Engineer: Let's set out the two chains. The target is a RelE/StbE-family toxin from Helicobacter, possibly one domain of it: MKVQNQRVFLELKKLCQMTSLFKRMLKSLNPQDLSKLKIMIRTILSGKQLPRNYAKHPLKSQATYLDCHVRPDLVLIYRHDNSGLLLVDLGKHNKVFKK
The starting binder, a nanobody numbered sequentially along its chain, is: QVQLQESGGGLVQAGGSLKLSCTASGLTSSIKQMGWFRQIARKKREFVASIIIDLGVANYLDSVKGRFIISRDDAKNTLYLQMNSLKPEDTAVYYCAAAKVVRPGGPFVPYDYWGQGTQVTVSS

Backbone model:
């Protein structure tokens, strides 16, 4: 894992939980997308409204899973409830929503 | 395994100020969010203010915005609530609360640990 991605991983570990899938996607994220992801996670945790060009959609039959676009073709799948924040998946629209 | 102890309550005249403290002990490294709630007589307990420990982000009940300031001293594991321009309707028992995870916002979000409460009485 690149030094910058490892630093972000350690920061996120303090704030939330991550799946193995998300951790794998984080390892290969370029610096620009990594920076955008950090801002998105901070926004989610702060309880502020996401920008209007980001959408929250329930996935499958489990309405607690949400998505947002870190950028137009980079999607974060997450869950934020009484158990805290869980980062589930990260990737291109077609791959994330195939499931 | 986290204990919370409030202090600083008391009687104050309207327009006055009071600073509440809440000292945390035990497994305090597990705390990710802290907050203040109040119980006004004959009403439901209501959210007053919260802070996310690692981000320093604070949220406030609309009616206390600009008058109350939440803060924390990490070295002392102590949460504060500076209450200014107090009104008789601020009279309540004030509770400190702590959570092991950051939960989505809302006026009544479950917290894991609670203090015993401290009385604040604002006279006209």
């Amino acid at each position: 894992m690149k030094v910058q991605n490892q630093r972000v991983f350690l920061e996120l570990k303090k704030l939330c939980q991550m799946t193995s899938l998300f951790k794998r996607m984080l390892k290969s994220l370029n610096p620009q997308d990594l920076s955008k992801l950090k801002i998105m996670i901070r926004t989610i945790l702060s309880g502020k409204q996401l920008p209007r060009n980001y959408a929250k959609h329930p996935l499958k039959s489990q309405a607690t899973y949400l998505d947002c676009h870190v950028r137009p073709d980079l999607v974060l799948i997450y869950r934020h409830d009484n158990s805290g924040l869980l980062l589930v998946d990260l990737g291109k629209h077609n791959k994330v929503f195939k499931k | 395994q986290v204990q919370l102890q409030e202090s600083g309550g008391g009687l104050v005249q309207a327009g006055g100020s009071l600073k509440l403290s809440c000292t945390a002990s035990g497994l305090t490294s597990s705390i990710k969010q802290m907050g203040w709630f109040r119980q006004i007589a004959r009403k439901k307990r209501e959210f007053v203010a919260s802070i996310i420990i690692d981000l320093g982000v604070a949220n406030y009940l609309d009616s206390v915005k600009g008058r109350f300031i939440i803060s924390r001293d990490d070295a002392k594991n102590t949460l504060y609530l500076q209450m200014n321009s107090l009104k008789p309707e601020d009279t309540a028992v004030y509770y400190c609360a702590a959570a092991k995870v950051v939960r989505p916002g809302g006026p009544f979000v479950p917290y894991d640990y609670w203090g015993q409460g401290t009385q604040v009485t604002v006279s006209s």

Engineer: Where does the binder sit?

Analyst: On two neighboring surfaces. Target helices supply K14, L15, R42, L45 and S46, a greasy patch edged with positive charge. H80, at a strand, and the loop residues D81, N82, S83 and G84 supply the rest. CDR2 of the binder covers mainly the helices, CDR3 mainly the strand and loop, and K32 in CDR1 reaches K14. All of this, structures and outcomes alike, is computed; nothing here has been measured in an experiment.

Engineer: The first design carries K32→S/L55→K, in CDR1 and CDR2. How does it compare with the start?

Analyst: It is computed to be unfavorable, so the start remains the incumbent. K32 hydrogen-bonds through its side chain to the backbone of target K14, and L55 packs on L15, R42 and L45. The variant has no reliably modelled pose, so its own contacts can't be read. A likely problem is K55, which puts a positive charge beside R42 and among leucines.

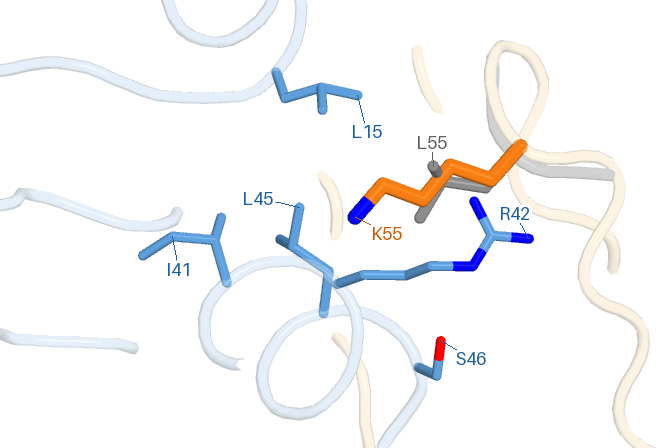
Close-up of L55→K, with the old side chain gray, the new one orange and target residues including L15, R42 and L45 blue, the variant laid onto the earlier pose. Only one of the repeated predictions is pictured each time, with dashes for its possible hydrogen bonds; the discussion ignores those that don't recur across predictions.

Engineer: Next, R103→G/P104→R, side by side in CDR3?

Analyst: The modelled interaction gets weaker, and the incumbent stays. R103 packs on target N82 and its side chain hydrogen-bonds to that residue's backbone; P104 packs on H80 and D81. No dependable placement emerges for the replacements. Glycine has no side chain with which to replace R103's bond, which probably contributes.

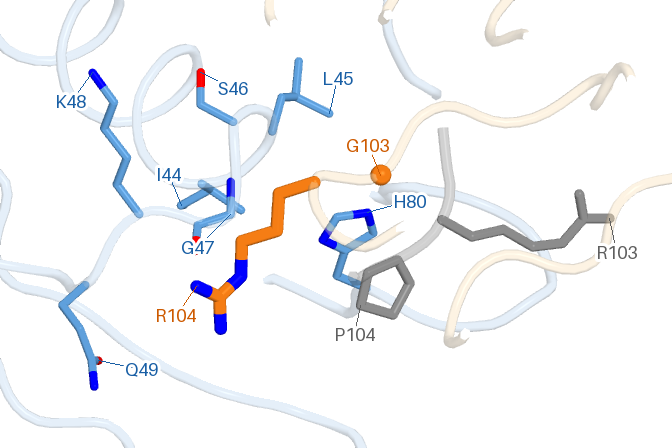
Close-up of R103→G and P104→R near target residues including L45, S46 and H80, the variant laid onto the earlier pose.

Engineer: Now D54→Y in CDR2 with V101→N in CDR3. What happens?

Analyst: This design is expected to enhance affinity, and both mutations carry forward. Residue 54 only grazes target K14 and L15, before and after. At 101, valine packs on S83 and G84; asparagine keeps that packing and adds side-chain hydrogen bonds to the backbone of N82 and S83. The new polar contacts probably help, though the two mutations weren't separated.

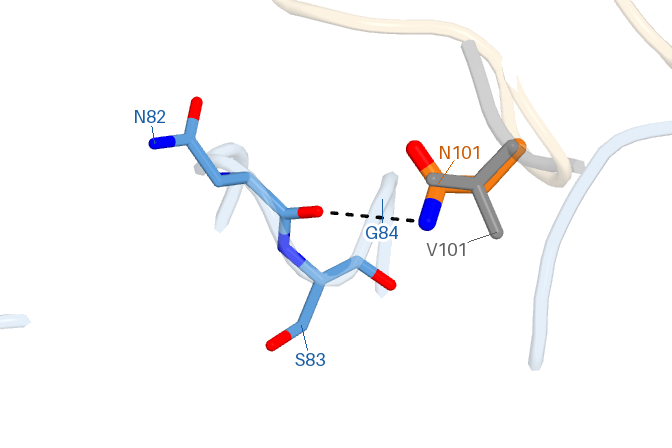
Close-up of V101→N near target N82, S83 and G84.

Engineer: On that incumbent, I52→T/Y54→F/G105→D: two CDR2 mutations and one in CDR3?

Analyst: It is computed to be strongly unfavorable, and none is kept. I52 packs on target L45, Y54 makes only slight contact with K14 and L15, and G105 has no lasting contact. The variant's pose is too uncertain to show what replaces them. Threonine is smaller and more polar than isoleucine, so it may suit L45 less well.

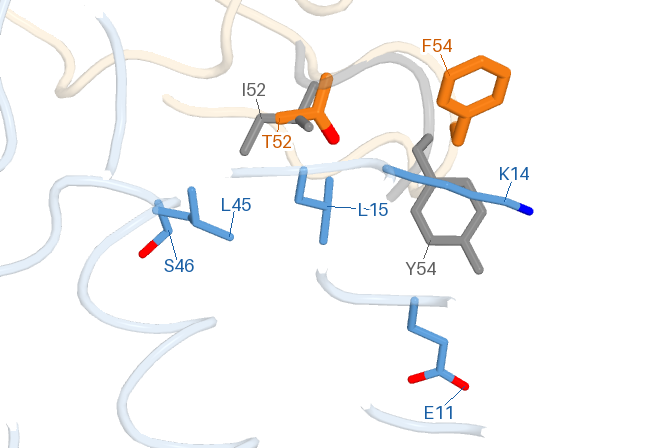
Close-up of I52→T and Y54→F near target residues including K14, L15 and L45, the variant laid onto the earlier pose.

Engineer: And P104→S/V109→A, both in CDR3?

Analyst: A large drop in affinity is expected, so the incumbent holds. P104 packs on target H80 and D81, while V109 lightly touches N82. Neither replacement can be placed with confidence. Both are smaller and offer less nonpolar surface, a plausible reason for the loss.

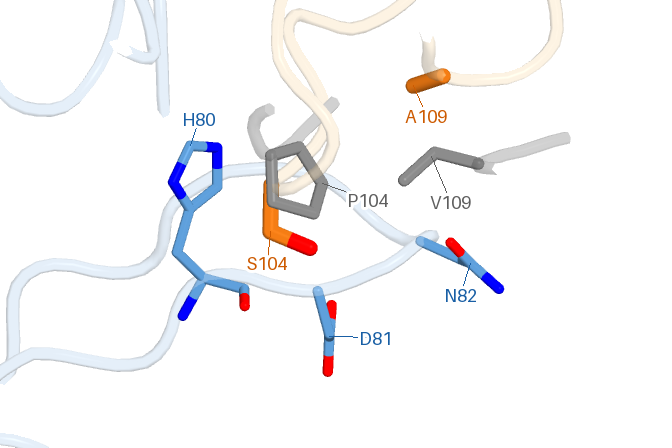
Close-up of P104→S and V109→A near target H80, D81 and N82.

Engineer: Then Y54→Q/V57→D in CDR2, plus F108→S in CDR3?

Analyst: The modelled interaction gets stronger, and all three mutations join the incumbent. Q54 now packs on target K14 and L15, which Y54 merely brushed. V57 packed on S46; D57 hydrogen-bonds to S46 and forms a salt bridge with R42. Residue 108 has no steady contact either way. Opposite charges at D57 and R42 offer a natural explanation, but the gain belongs to the set.

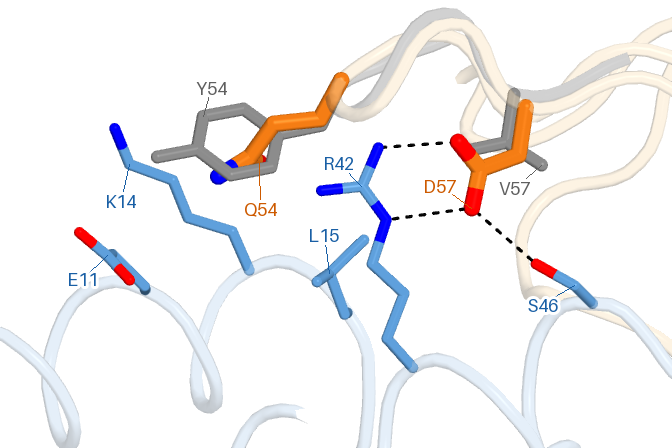
Close-up of Y54→Q and V57→D near target residues including K14, L15, R42 and S46.

Engineer: What does D57→V/N101→R do, with one mutation in each of CDR2 and CDR3?

Analyst: It is expected to reduce affinity severely; the incumbent is unchanged. D57 holds target R42 and S46, and N101 packs on G84 while hydrogen-bonding to the backbone of N82 and S83. The model finds no trustworthy pose for the pair. Valine can't form a salt bridge with R42, which likely accounts for part of the loss.

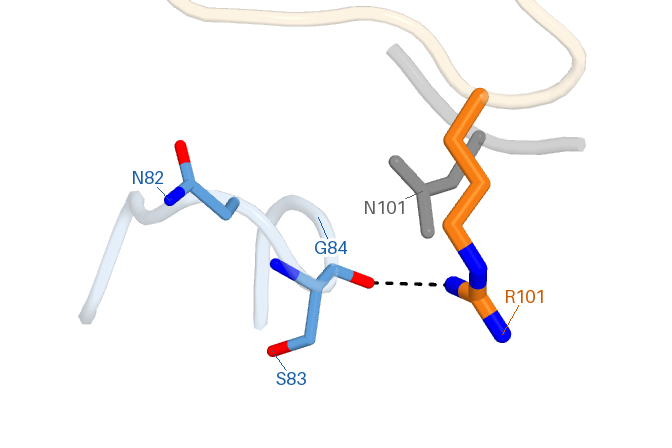
Close-up of N101→R near target N82, S83 and G84.

Engineer: K32→R/D57→S keeps a positive charge in CDR1 and a polar group in CDR2. The result?

Analyst: The modelled interaction gets much weaker, and neither mutation is adopted. R32 preserves the side-chain hydrogen bond to the backbone of target K14. S57, however, barely meets S46, and the salt bridge to R42 is gone. Serine is uncharged, so the change at 57 is the likelier culprit, though the design doesn't isolate it.

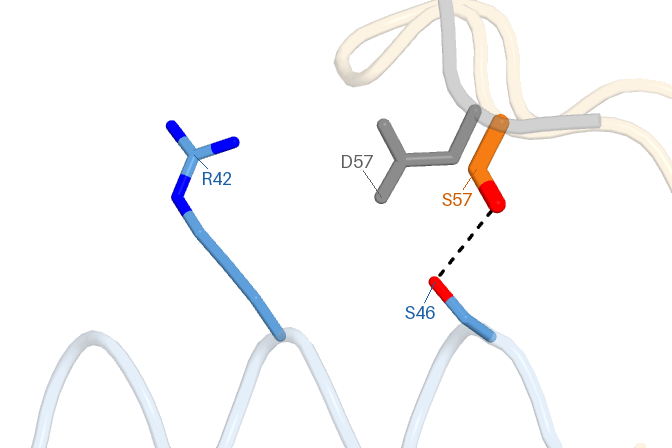
Close-up of D57→S near target R42 and S46.

Engineer: I52→V/D57→G, both in CDR2?

Analyst: It is computed to be highly unfavorable, leaving the incumbent in place. I52's packing on target L45 and D57's bonds to R42 and S46 are both at stake, and the variant yields no clear pose. Glycine has no side chain to offer R42, a probable part of the cost; how much the slightly smaller V52 matters remains unknown.

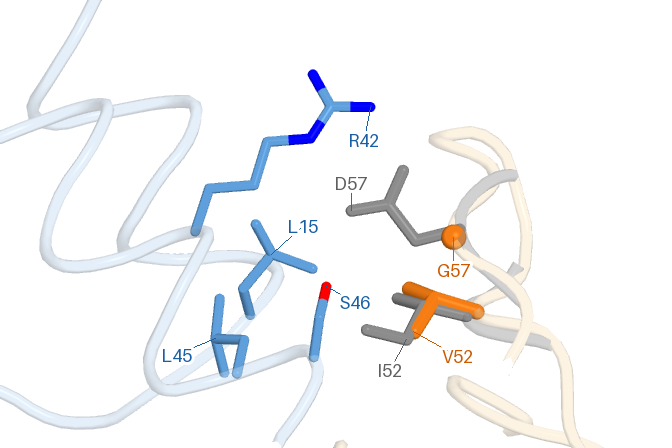
Close-up of I52→V and D57→G near target L15, R42, L45 and S46, the variant laid onto the earlier pose.

Engineer: Two histidines in CDR3, V102→H/P104→H?

Analyst: Affinity is expected to fall sharply, so both are dropped. V102 packs on target L45 and its backbone hydrogen-bonds to H80; P104 packs on H80 and D81. With histidines there, no pose is convincing. Histidine is more polar than valine, perhaps a poorer partner for L45.

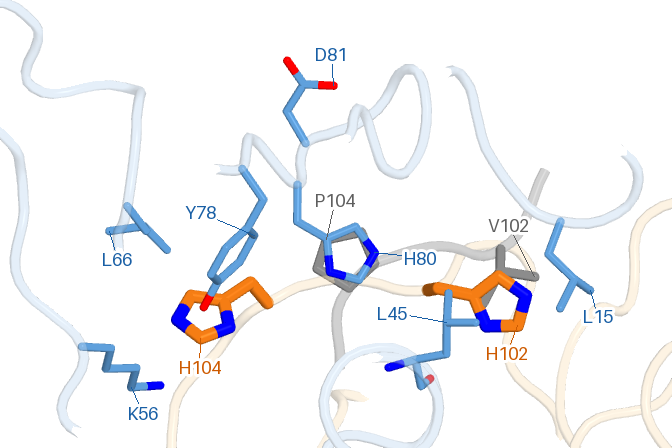
Close-up of V102→H and P104→H near target residues including L45, H80 and D81.

Engineer: I52→L/L55→W stays hydrophobic at both CDR2 positions. How does it fare?

Analyst: It is computed to be very unfavorable, and the incumbent stands. I52 packs on target L45, and L55 on L15 and R42. The variant's arrangement is unresolved. Tryptophan is much bulkier than leucine and may not fit, but the contacts can't show whether W55 or L52 does the damage.

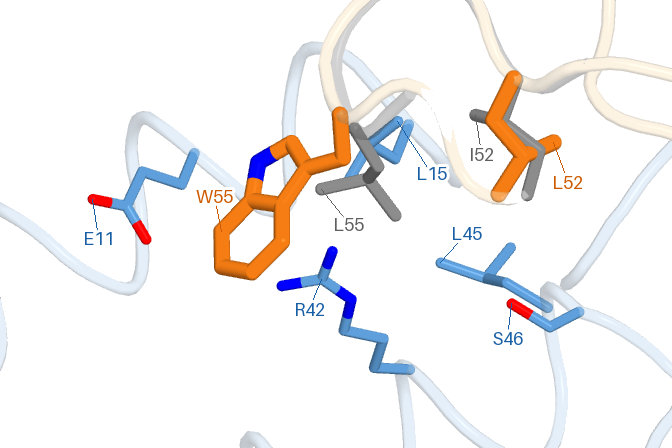
Close-up of I52→L and L55→W near target residues including L15, R42 and L45, the variant laid onto the earlier pose.

Engineer: K32→Q in CDR1 with P110→L in CDR3?

Analyst: The modelled interaction weakens greatly, and neither is retained. K32's side chain bonds to the backbone of target K14, and P110 packs on N82. Neither new residue has a confident position. Glutamine is shorter than lysine and might not reach K14; the contacts say nothing clear about L110.

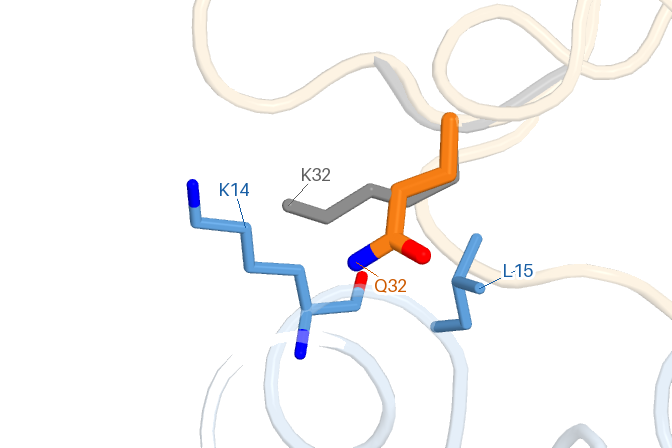
Close-up of K32→Q near target K14 and L15, the variant laid onto the earlier pose.

Engineer: Q54→I in CDR2 and P104→G in CDR3?

Analyst: A steep loss of affinity is expected, with no change of incumbent. Q54 packs on target K14 and L15, and P104 on H80 and D81. The replacements can't be located reliably. Glycine removes the side chain that packs at 104, a likely contributor.

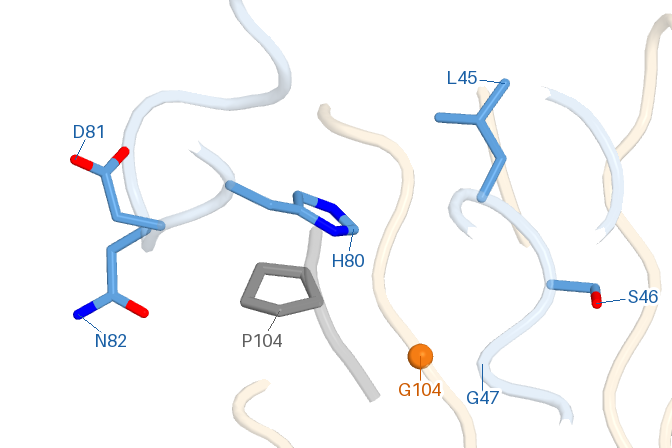
Close-up of P104→G near target residues including H80, D81 and N82.

Engineer: Prolines at I52→P/V102→P, in CDR2 and CDR3?

Analyst: This is computed to be severely unfavorable, and the incumbent persists. Both original residues pack on target L45, and the backbone of V102 also hydrogen-bonds to H80. No credible pose appears with the prolines. Proline restricts the backbone, which may disturb either loop.

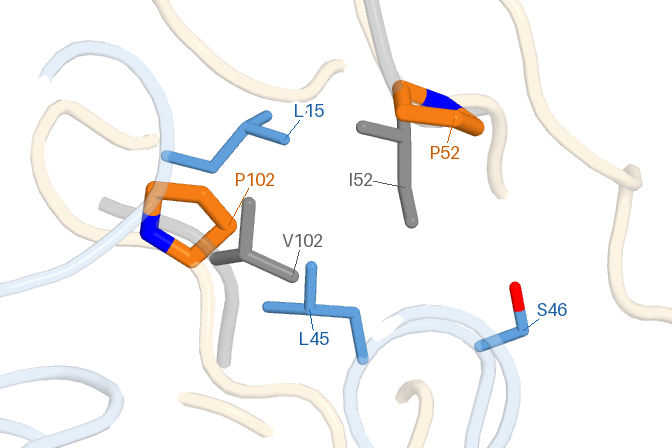
Close-up of I52→P and V102→P near target L15, L45 and S46, the variant laid onto the earlier pose.

Engineer: N101→D is nearly the same size, and V109→I adds a little bulk, both in CDR3. Together?

Analyst: The modelled interaction becomes far weaker, so the incumbent keeps N101 and V109. N101 bonds to the backbone of target N82 and S83 and packs on G84, while V109 only skims N82. The variant has no settled pose. The negative charge on D101 may be unwelcome, but I109 could contribute too.

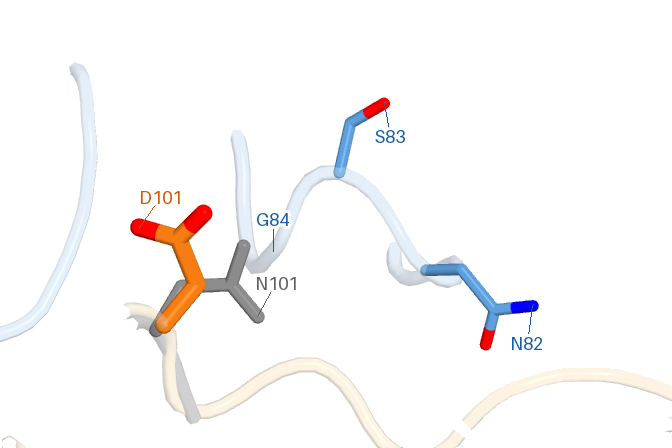
Close-up of N101→D near target N82, S83 and G84, the variant laid onto the earlier pose.

Engineer: Q54→I/N101→K, across CDR2 and CDR3?

Analyst: Affinity is expected to drop heavily, and both mutations are discarded. Q54 covers target K14 and L15; N101 serves N82, S83 and G84 as before. What replaces those contacts is unclear from the model. Lysine is longer than asparagine and charged, a possible mismatch at this loop.

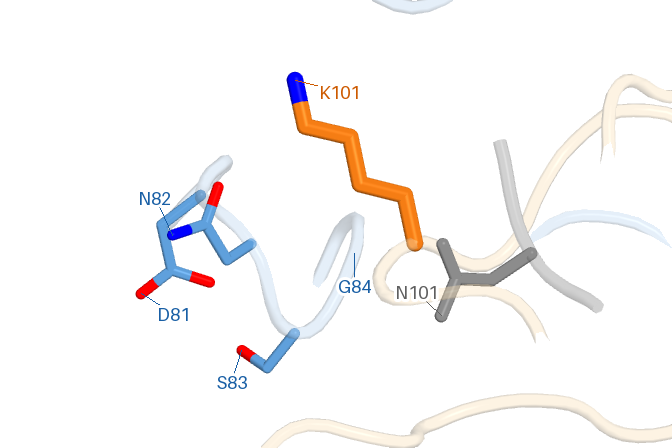
Close-up of N101→K near target D81, N82, S83 and G84.

Engineer: R103→K/P110→I, both in CDR3?

Analyst: It is computed to be favorable, and both mutations enter the incumbent. K103 keeps R103's packing on target N82 and its side-chain bond to that backbone. P110 packed on N82; I110 instead hydrogen-bonds to it through its own backbone. N101 loses its bond to the N82 backbone, so the gain comes with a trade. The I110 bond may help, but the pair was tested together.

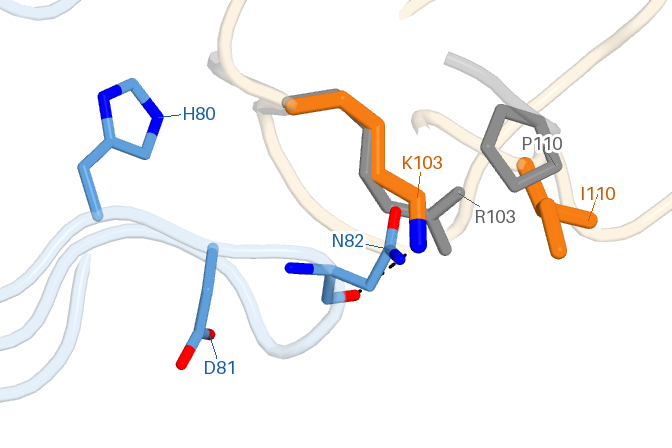
Close-up of R103→K and P110→I near target H80, D81 and N82.

Engineer: L55→F in CDR2 with S108→V in CDR3?

Analyst: The modelled interaction gets drastically weaker, and the incumbent remains. F55 still packs on target L15 and R42. Elsewhere the pose shifts: the backbone hydrogen bond from residue 108 to N82 disappears, and N101 no longer packs on S83. That shift probably matters more than the packing at 55, but its cause isn't isolated.

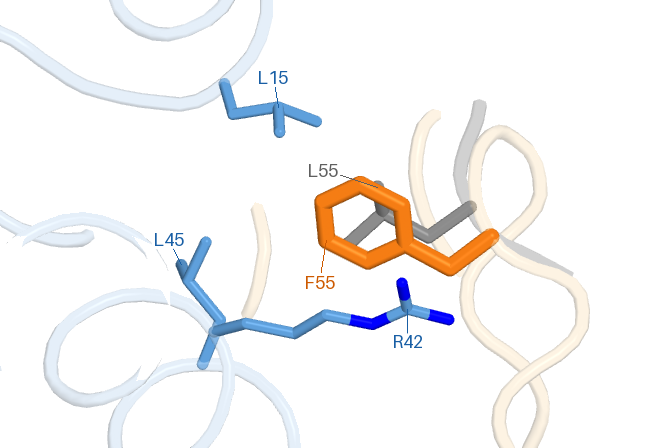
Close-up of L55→F near target L15, R42 and L45.

Engineer: K32→Y/L55→Y/V109→I, one mutation in each of CDR1, CDR2 and CDR3?

Analyst: A large reduction in affinity is expected, and none is accepted. In this incumbent K32 only grazes target K14, V109 touches N82 lightly, and L55 packs on L15 and R42. The variant can't be posed with confidence. Tyrosine is larger and more polar than leucine, a plausible misfit at 55.

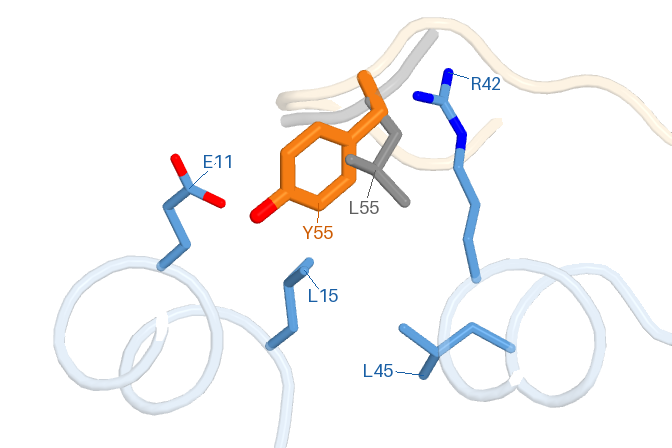
Close-up of L55→Y near target residues including L15, R42 and L45, the variant laid onto the earlier pose.

Engineer: Which design is the overall best?

Analyst: The incumbent from R103→K/P110→I. Relative to the start it carries D54→Q, V57→D, V101→N, R103→K, F108→S and P110→I. It is predicted to be far better than the start, with moderate confidence in its interface. Its sequence is: QVQLQESGGGLVQAGGSLKLSCTASGLTSSIKQMGWFRQIARKKREFVASIIIQLGDANYLDSVKGRFIISRDDAKNTLYLQMNSLKPEDTAVYYCAAAKNVKPGGPSVIYDYWGQGTQVTVSS

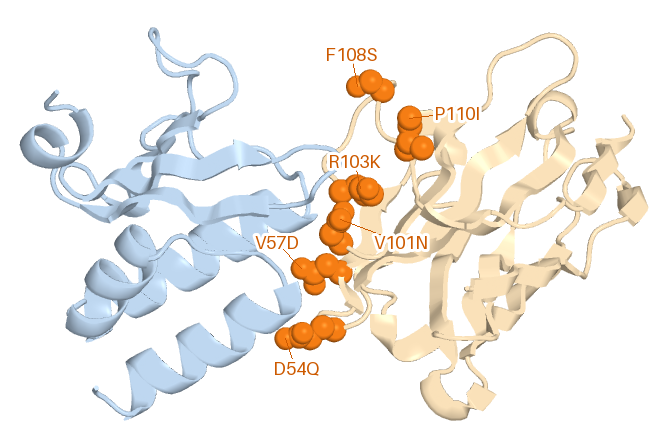
The whole final complex, with the target pale blue, the binder pale orange and the side chains that differ from the start shown as orange spheres.

Engineer: So what does this target want from a binder?

Analyst: On the helices, the predictions favor I52 against target L45 and L55 against L15 and R42. Threonine, valine, leucine and proline all fail at 52, as do lysine, tryptophan, phenylalanine and tyrosine at 55, though always alongside other mutations. Being hydrophobic is not enough. Q54 is favored over K14 and L15, and D57 supplies the negative charge that R42 appears to want; valine, serine and glycine in its place all accompany large losses.

Engineer: And on the strand and loop?

Analyst: Keep V102 on L45 and H80, and P104 on H80 and D81; every replacement tried there belongs to a losing design. At 101, a short, neutral, polar asparagine is favored over arginine, lysine or aspartate. At 103, a long, positively charged side chain suits the N82 backbone: arginine and lysine both make that contact, while glycine appears in a loss. S108 and I110 reach N82 through their backbones, so their side chains explain less, and L110 was tried only beside K32→Q.

Engineer: What should be avoided?

Analyst: Swapping the residues that pack on L45, H80 or D81, removing the charge at 57, and placing charge at 101. K32 and V109 are less certain: changes there appear only in losing designs, but their contacts in the final model are slight and their partners may be to blame.